Designing a minibinder against Mediator subunit 28

The binder covers a long, mostly helical surface of Mediator of RNA polymerase II transcription subunit 28 from Digenea, where a strip of phenylalanines, leucines and methionines is bordered by charged side chains. All structures and outcomes here come from computer prediction, not from measurement.

Target sequence: MDEDEEVFSALETQLDNIFMVLSSTGSSDSGLSESQHGLNDKHMASFLDACRKMDSWFIKKRLALSTYCQDYALKEEIDALNAECARKEKLAQELKMRIEDYSKSIEVIVDQFTKDMPFLD

Starting binder, 73 residues: GPMTKQEKYERAFDRYERLLRSRSRLVRVQRRMRRRADAGDDDVREEDAEEFREVLDELGEQFAAARRAVQAL

The binder meets this surface with two helices. Each trial makes substitutions in the reference, meaning the best binder so far, and is compared with it. Residues belong to the binder unless assigned to the target.

Trial 1. Is E17D+Q30M+F52Y+R53Y harmful or helpful? Prediction: Very harmful, apparently. In the starting design, Glu17 forms a salt bridge with target Arg62, Gln30 hydrogen-bonds to target Asp41, and Phe52 and Arg53 lie against target Leu22. The variant cannot be placed reliably, so the damage cannot be traced to any one substitution.

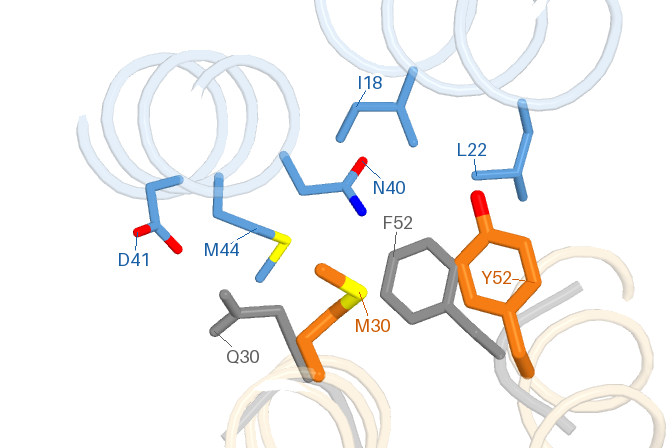
F52Y and Q30M overlaid on the reference pose near target Ile18, Leu22, Asp41 and Met44, with old side chains gray, new ones orange and target residues blue. Each close-up shows one of several predicted models, with close polar atoms joined by dashes; the text counts only contacts that most of the models share.

Trial 2. How does L59Y affect affinity for the target? Prediction: Affinity increases greatly. Tyr59, in the second helix, touches target Leu15 and Phe47 just as leucine does, but its larger ring may fill this hydrophobic space better. Nearby, Leu26 shifts from target Met44 to Phe47, and Arg23 leaves target Phe47 and Leu48. This variant becomes the reference.

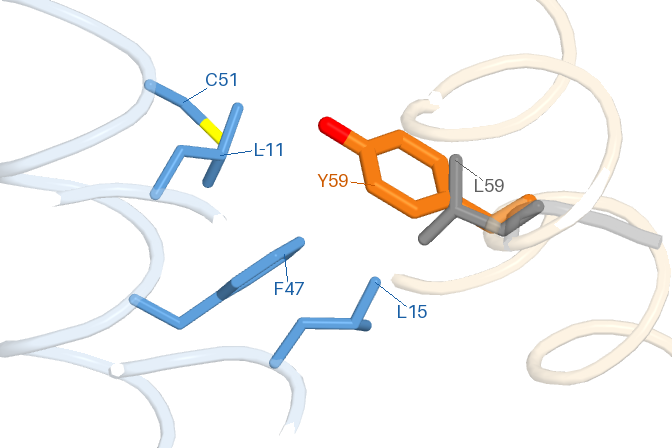
L59Y beside target Leu11, Leu15, Phe47 and Cys51.

Trial 3. What is the binding outcome of Y9F? Prediction: Essentially unchanged binding. Without its hydroxyl, this first-helix ring still rests on target Leu65 but loses target Lys61, which suggests that the hydroxyl contributes little. The reference keeps Tyr9.

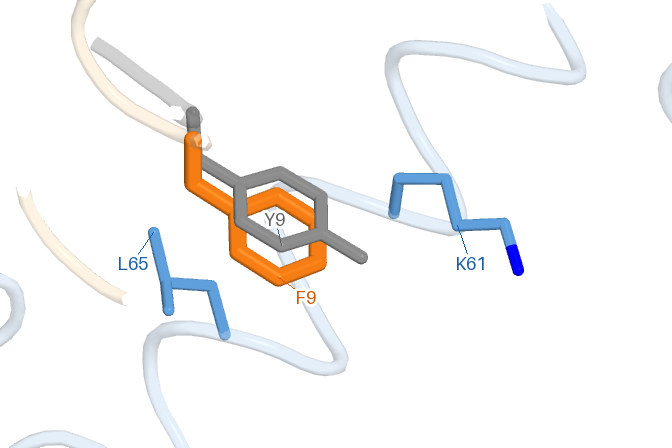
Y9F beside target Lys61 and Leu65.

Trial 4. Would the L19F variant bind more weakly than the reference, or more strongly? Prediction: Much more weakly, most likely. Leu19, in the first helix, sits against target Met54, whereas Phe19 meets target Leu11 and the binder adopts a different pose. The ring may be too bulky for the original fit.

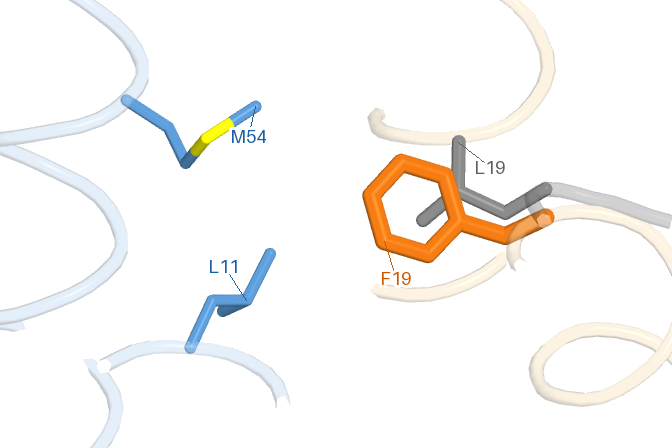
L19F near target Leu11 and Met54, with the old binder overlaid on the new pose.

Trial 5. Should I expect F13H to leave binding intact, or change it? Prediction: Change it, for the worse. Phe13, in the first helix, nestles against target Phe58, Lys61 and Arg62. The smaller, more polar histidine retains only target Arg62, which Tyr9 now also touches. Lost hydrophobic contact is a likely cause.

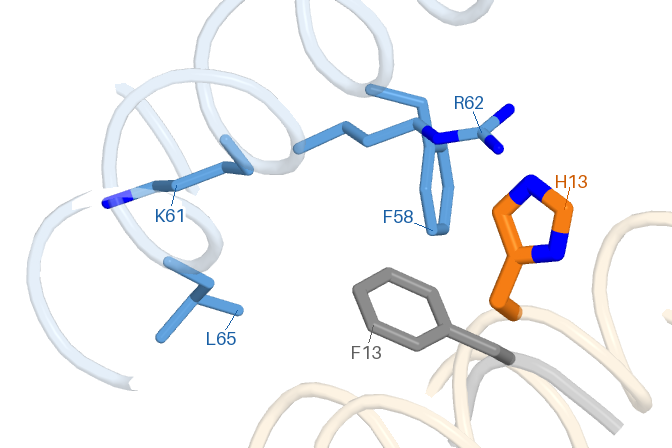
F13H among target Phe58, Lys61, Arg62 and Leu65.

Trial 6. Is the Q6R+E17A+R23L+Y59A variant a stronger binder than the reference? Prediction: No, weaker. Salt bridges from Glu17 to target Arg62 and from Arg23 to target Asp55 disappear, as does the contact of Gln6 with target Cys69. In an altered pose, Leu23 meets target Phe8, Met54 and Trp57, and Ala59 meets target Phe58. These contacts seem not to make up for the lost ring and charge pairs.

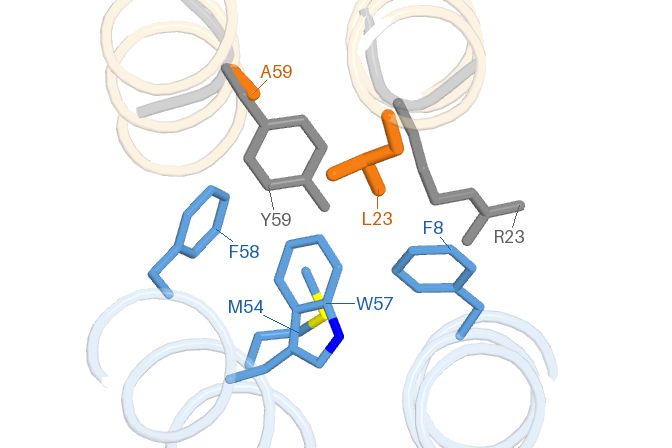
R23L and Y59A near target Phe8, Met54, Trp57 and Phe58, with the old binder overlaid on the new pose.

Trial 7. Is Y16E+E17R+F52L+F63L harmful or helpful? Prediction: Very harmful, apparently. Three aromatic rings are removed, and a positive charge replaces the acidic partner of target Arg62. The binder repositions, leaving Glu16, Arg17 and Leu63 without lasting contacts, while position 52 trades target Ile18, Leu22 and Leu39 for Phe47. The individual effects cannot be separated.

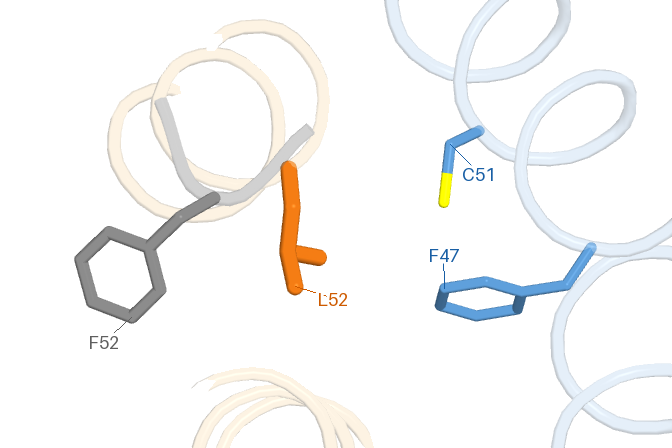
F52L near target Phe47 and Cys51, with the old binder overlaid on the new pose.

Trial 8. How does R23I+F52Y+A66M+R67H affect affinity? Prediction: Affinity decreases sharply. In the reference, Arg23 pairs with target Asp55, and Arg67 with target Glu5 and Glu12. Losing these salt bridges may matter, as may adding a hydroxyl near target Ile18 and Leu22, but the variant's placement is too uncertain to tell.

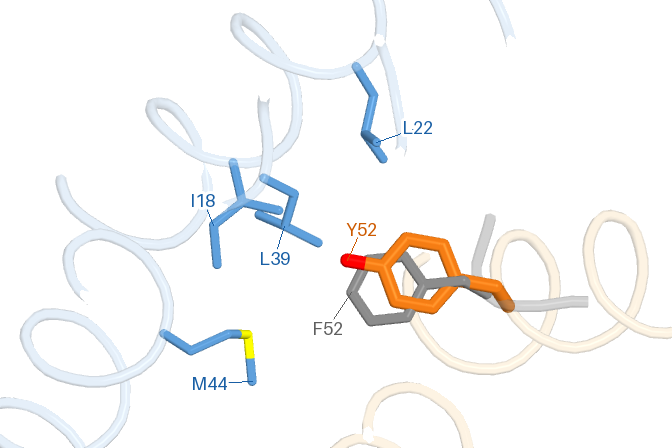
F52Y overlaid on the reference pose near target Ile18, Leu22, Leu39 and Met44.

Trial 9. What is the binding outcome of E47A+A49R+G60F+Q71R? Prediction: Improved binding. Along the second helix, Arg49 exchanges alanine's contact with target Gln36 for hydrogen bonds to target Thr25 and the backbone of target Leu22. Phe60 covers target Leu15 and Phe19, where glycine offers almost nothing, and Arg71 turns a glancing contact with target Glu5 into a salt bridge. Position 47 has no stable partner either way. Any of the gains could contribute, and all four substitutions enter the reference.

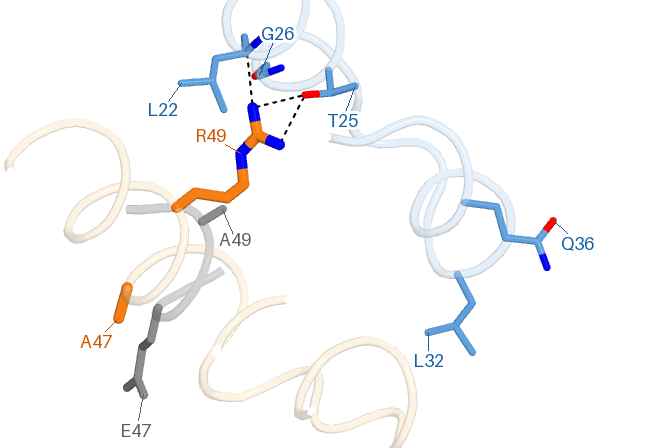
A49R and E47A with target Leu22, Thr25 and Gln36.

Trial 10. Would L19F make this new reference bind more weakly, or more strongly? Prediction: More weakly, most likely. Leu19 only grazes target Met54, while Phe19 presses on target Leu11 and Met54, and Val70 loses target Phe58. As in trial 4, extra bulk here may disturb the surrounding fit.

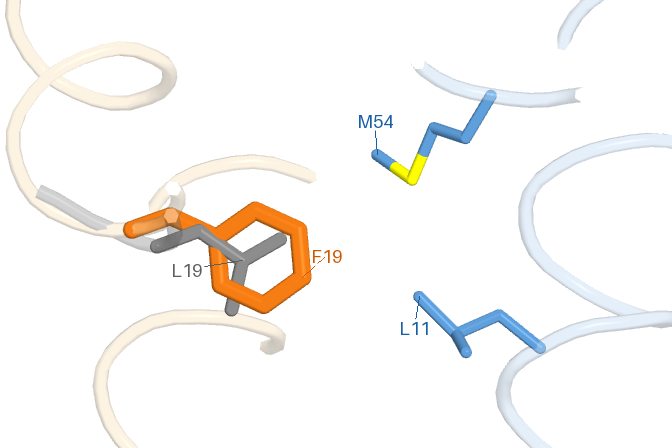
L19F beside target Leu11 and Met54.

Trial 11. Should I expect Q6I+Y16E+R49A+A66L to leave binding intact, or change it? Prediction: Leave it roughly intact. Glu16 gives up tyrosine's hydrogen bond to target Asp55 and brings a like charge close to it, but pairs with target Arg62. The hydrogen bonds of Arg49 vanish, while Ile6 adds target Tyr72 and Leu66 settles against target Phe8, Met54 and Phe58. Gains and losses plausibly cancel, and the reference stands.

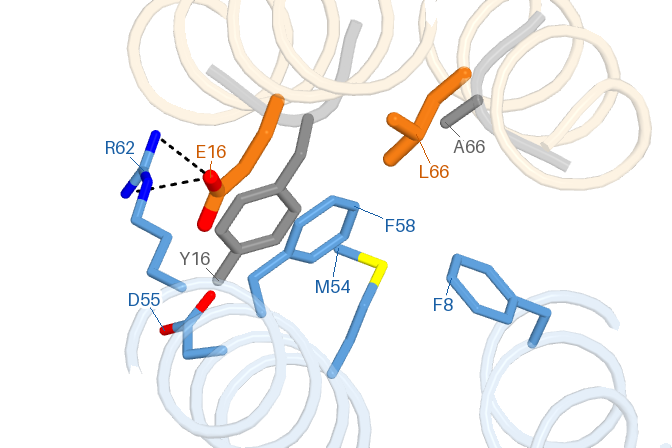
Y16E and A66L among target Phe8, Met54, Asp55, Phe58 and Arg62.

Trial 12. Is the R49T+Y59L+F63A+A66V variant a stronger binder than the reference? Prediction: No, weaker. Phe63 lies among target Phe8, Leu11, Glu12, Leu15 and Met54, a patch that alanine hardly reaches. Thr49 loses arginine's hydrogen bonds, Leu59 reverses the favorable change of trial 2, and Phe13 loses much of its packing. Contacts of Val66 with target Phe8 and Phe58 apparently fail to compensate.

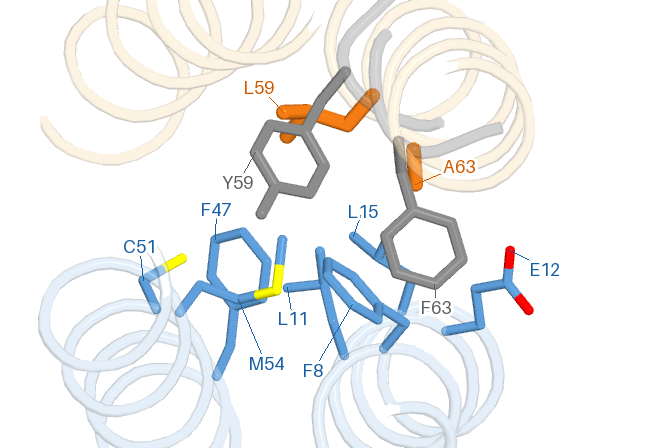
F63A and Y59L among target Phe8, Leu11, Leu15, Phe47 and Met54.

Trial 13. Is Y16I+L26W+R45L+R71N harmful or helpful? Prediction: Very harmful, apparently. The substitutions remove the groups through which Tyr16 bonds to target Asp55 and Arg71 to target Glu5, and put a bulky tryptophan where Leu26 meets target Phe47. No dependable arrangement of the complex emerges, so the cause remains open.

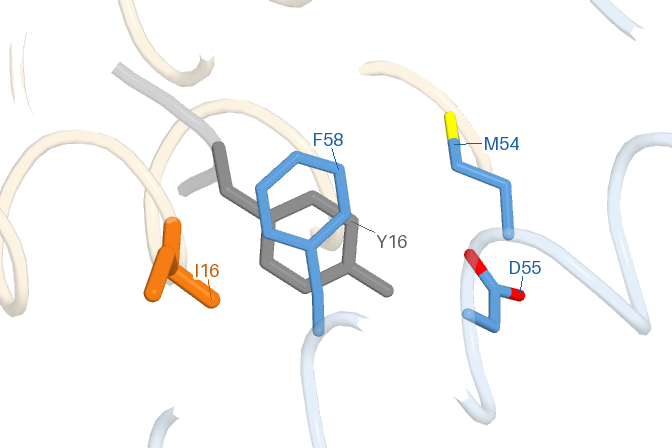
Y16I with target Met54, Asp55 and Phe58.

Trial 14. How does Q6M+Y16W+F63V+R71Q affect affinity? Prediction: No discernible effect. Trp16 preserves the hydrogen bond to target Asp55 and extends to target Ile59 and Arg62, while Met6 moves from target Cys69 to Asp71 and Tyr72. Val63 keeps target Phe8, Leu11 and Leu15, but Gln71 forfeits the salt bridge to target Glu5. A new one between Glu10 and target Lys75 may help balance this. The reference is unchanged.

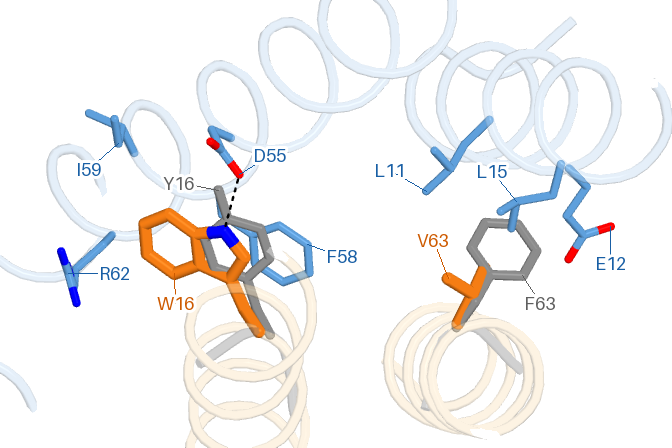
F63V and Y16W among target Leu11, Leu15, Asp55, Phe58, Ile59 and Arg62.

Trial 15. What is the binding outcome of V70A? Prediction: Binding stays about the same. Near the end of the second helix, alanine keeps target Phe8 and Trp57 but loses target Asp4 and Phe58. New packing of Leu19 against target Met54 and of Leu73 against target Lys61 may offset the loss. The reference keeps Val70.

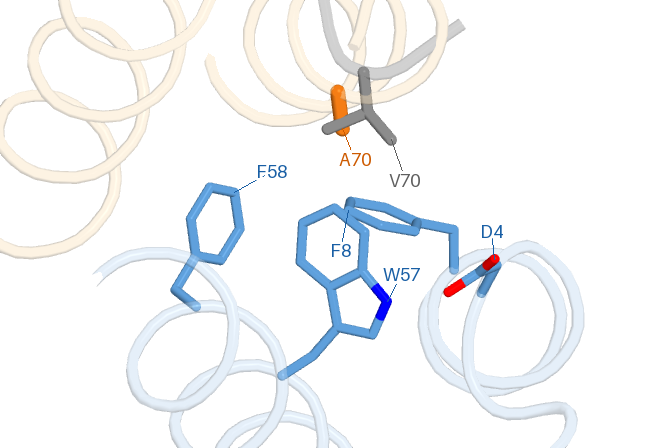
V70A beside target Asp4, Phe8, Trp57 and Phe58.

Trial 16. Would the Y59R variant bind more weakly than the reference, or more strongly? Prediction: Much more weakly, most likely. Tyr59 rests on target Leu15 and Phe47, and with arginine there the binder has no trustworthy placement. A charge is probably costly to bury against these nonpolar side chains.

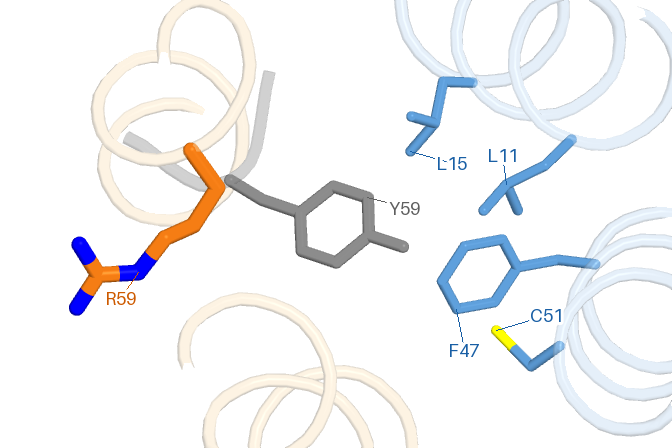
Y59R with target Leu11, Leu15, Phe47 and Cys51.

Trial 17. Should I expect F13Q+R53M+Y59V+R67N to leave binding intact, or change it? Prediction: Change it, much for the worse. The rings of Phe13 and Tyr59, both favored in single-substitution trials, are removed together with the charge that pairs Arg67 with target Glu5 and Glu12. These losses may add up, although the variant's own contacts cannot be established.

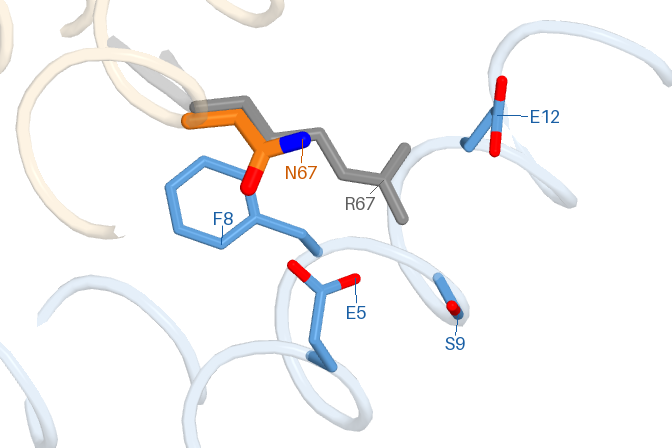
R67N overlaid on the reference pose near target Glu5, Phe8, Ser9 and Glu12.

Trial 18. Is the Y9W+Y16L+R23H+F63W variant a stronger binder than the reference? Prediction: No, far weaker. Tyr16 and Arg23, the polar partners of target Asp55, are both replaced, and tryptophan might crowd the site of Phe63 beside target Leu11 and Leu15. The modelled complex is too uncertain to confirm either explanation.

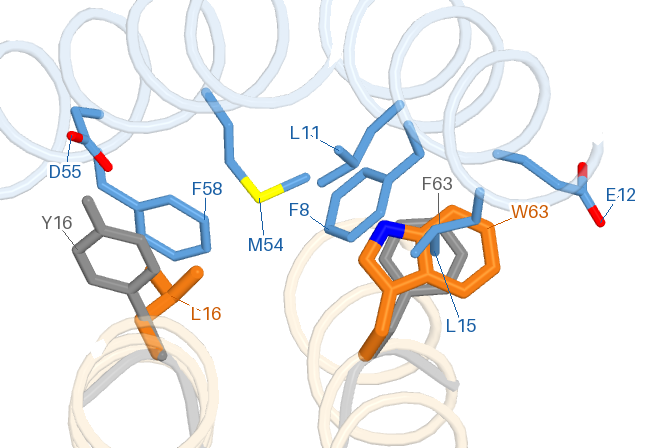
F63W and Y16L overlaid on the reference pose near target Phe8, Leu11, Leu15, Asp55 and Phe58.

Trial 19. Is F13Y+D42M+R53M+D57A harmful or helpful? Prediction: Harmful, apparently. Tyr13 hydrogen-bonds to target Arg62 but loses phenylalanine's contacts with target Phe58, Lys61 and Leu65. Met53 adds target Leu22, Phe60 loses target Phe19, and Met42 and Ala57 make no lasting contact. The resemblance to F13H suggests that polarity suits position 13 poorly, though this trial does not isolate it.

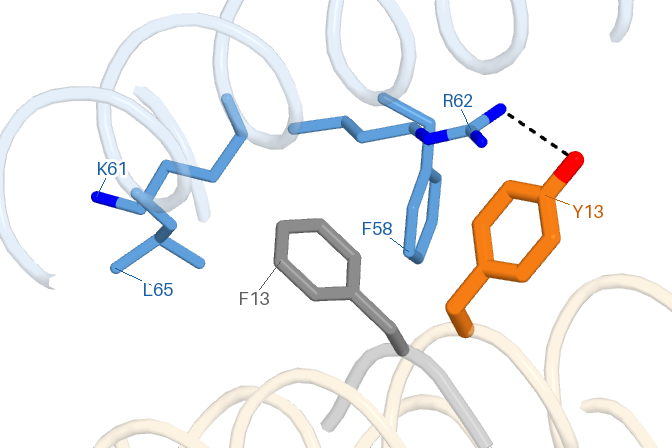
F13Y among target Phe58, Lys61, Arg62 and Leu65.

The best design overall is the reference from trial 9. It carries E47A+A49R+L59Y+G60F+Q71R and is predicted to bind far better than the starting design, with a confidently modelled interface.

Final sequence: GPMTKQEKYERAFDRYERLLRSRSRLVRVQRRMRRRADAGDDDVREADREEFREVLDEYFEQFAAARRAVRAL

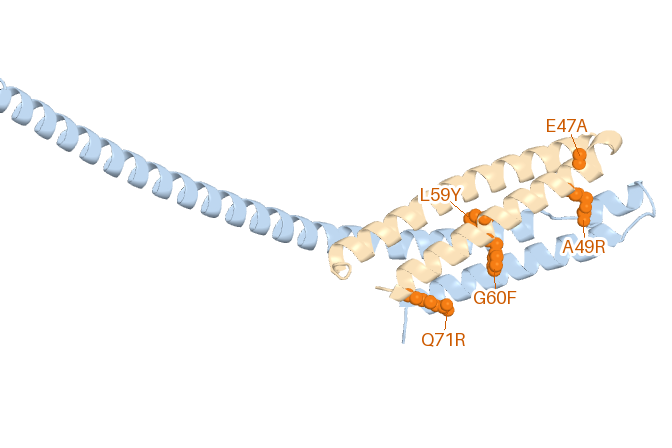
The whole final complex, with the target pale blue, the binder pale orange and the side chains that differ from the start as orange spheres.

What does this target want from a binder? The predictions favor aromatic rings along its hydrophobic strip. The clearest cases are Tyr59 against target Leu15 and Phe47, and Phe13 against target Phe58 and its neighbors. Phe52, Leu56, Phe60 and Phe63 extend this nonpolar face, although none is tested alone.

Around the strip, the favored design matches charges: Glu17 with target Arg62, Arg23 with target Asp55, Arg34 with target Asp41, and Arg67 and Arg71 with target Glu5. Tyr16 and Arg49 add hydrogen bonds. There is room for phenylalanine at position 9 and alanine at 70, and, alongside other changes, for tryptophan or glutamate at 16 and valine at 63.

The predictions argue against arginine at position 59, polar replacements for Phe13, a bulky ring at 19, and removing several aromatic contacts or salt bridges at once.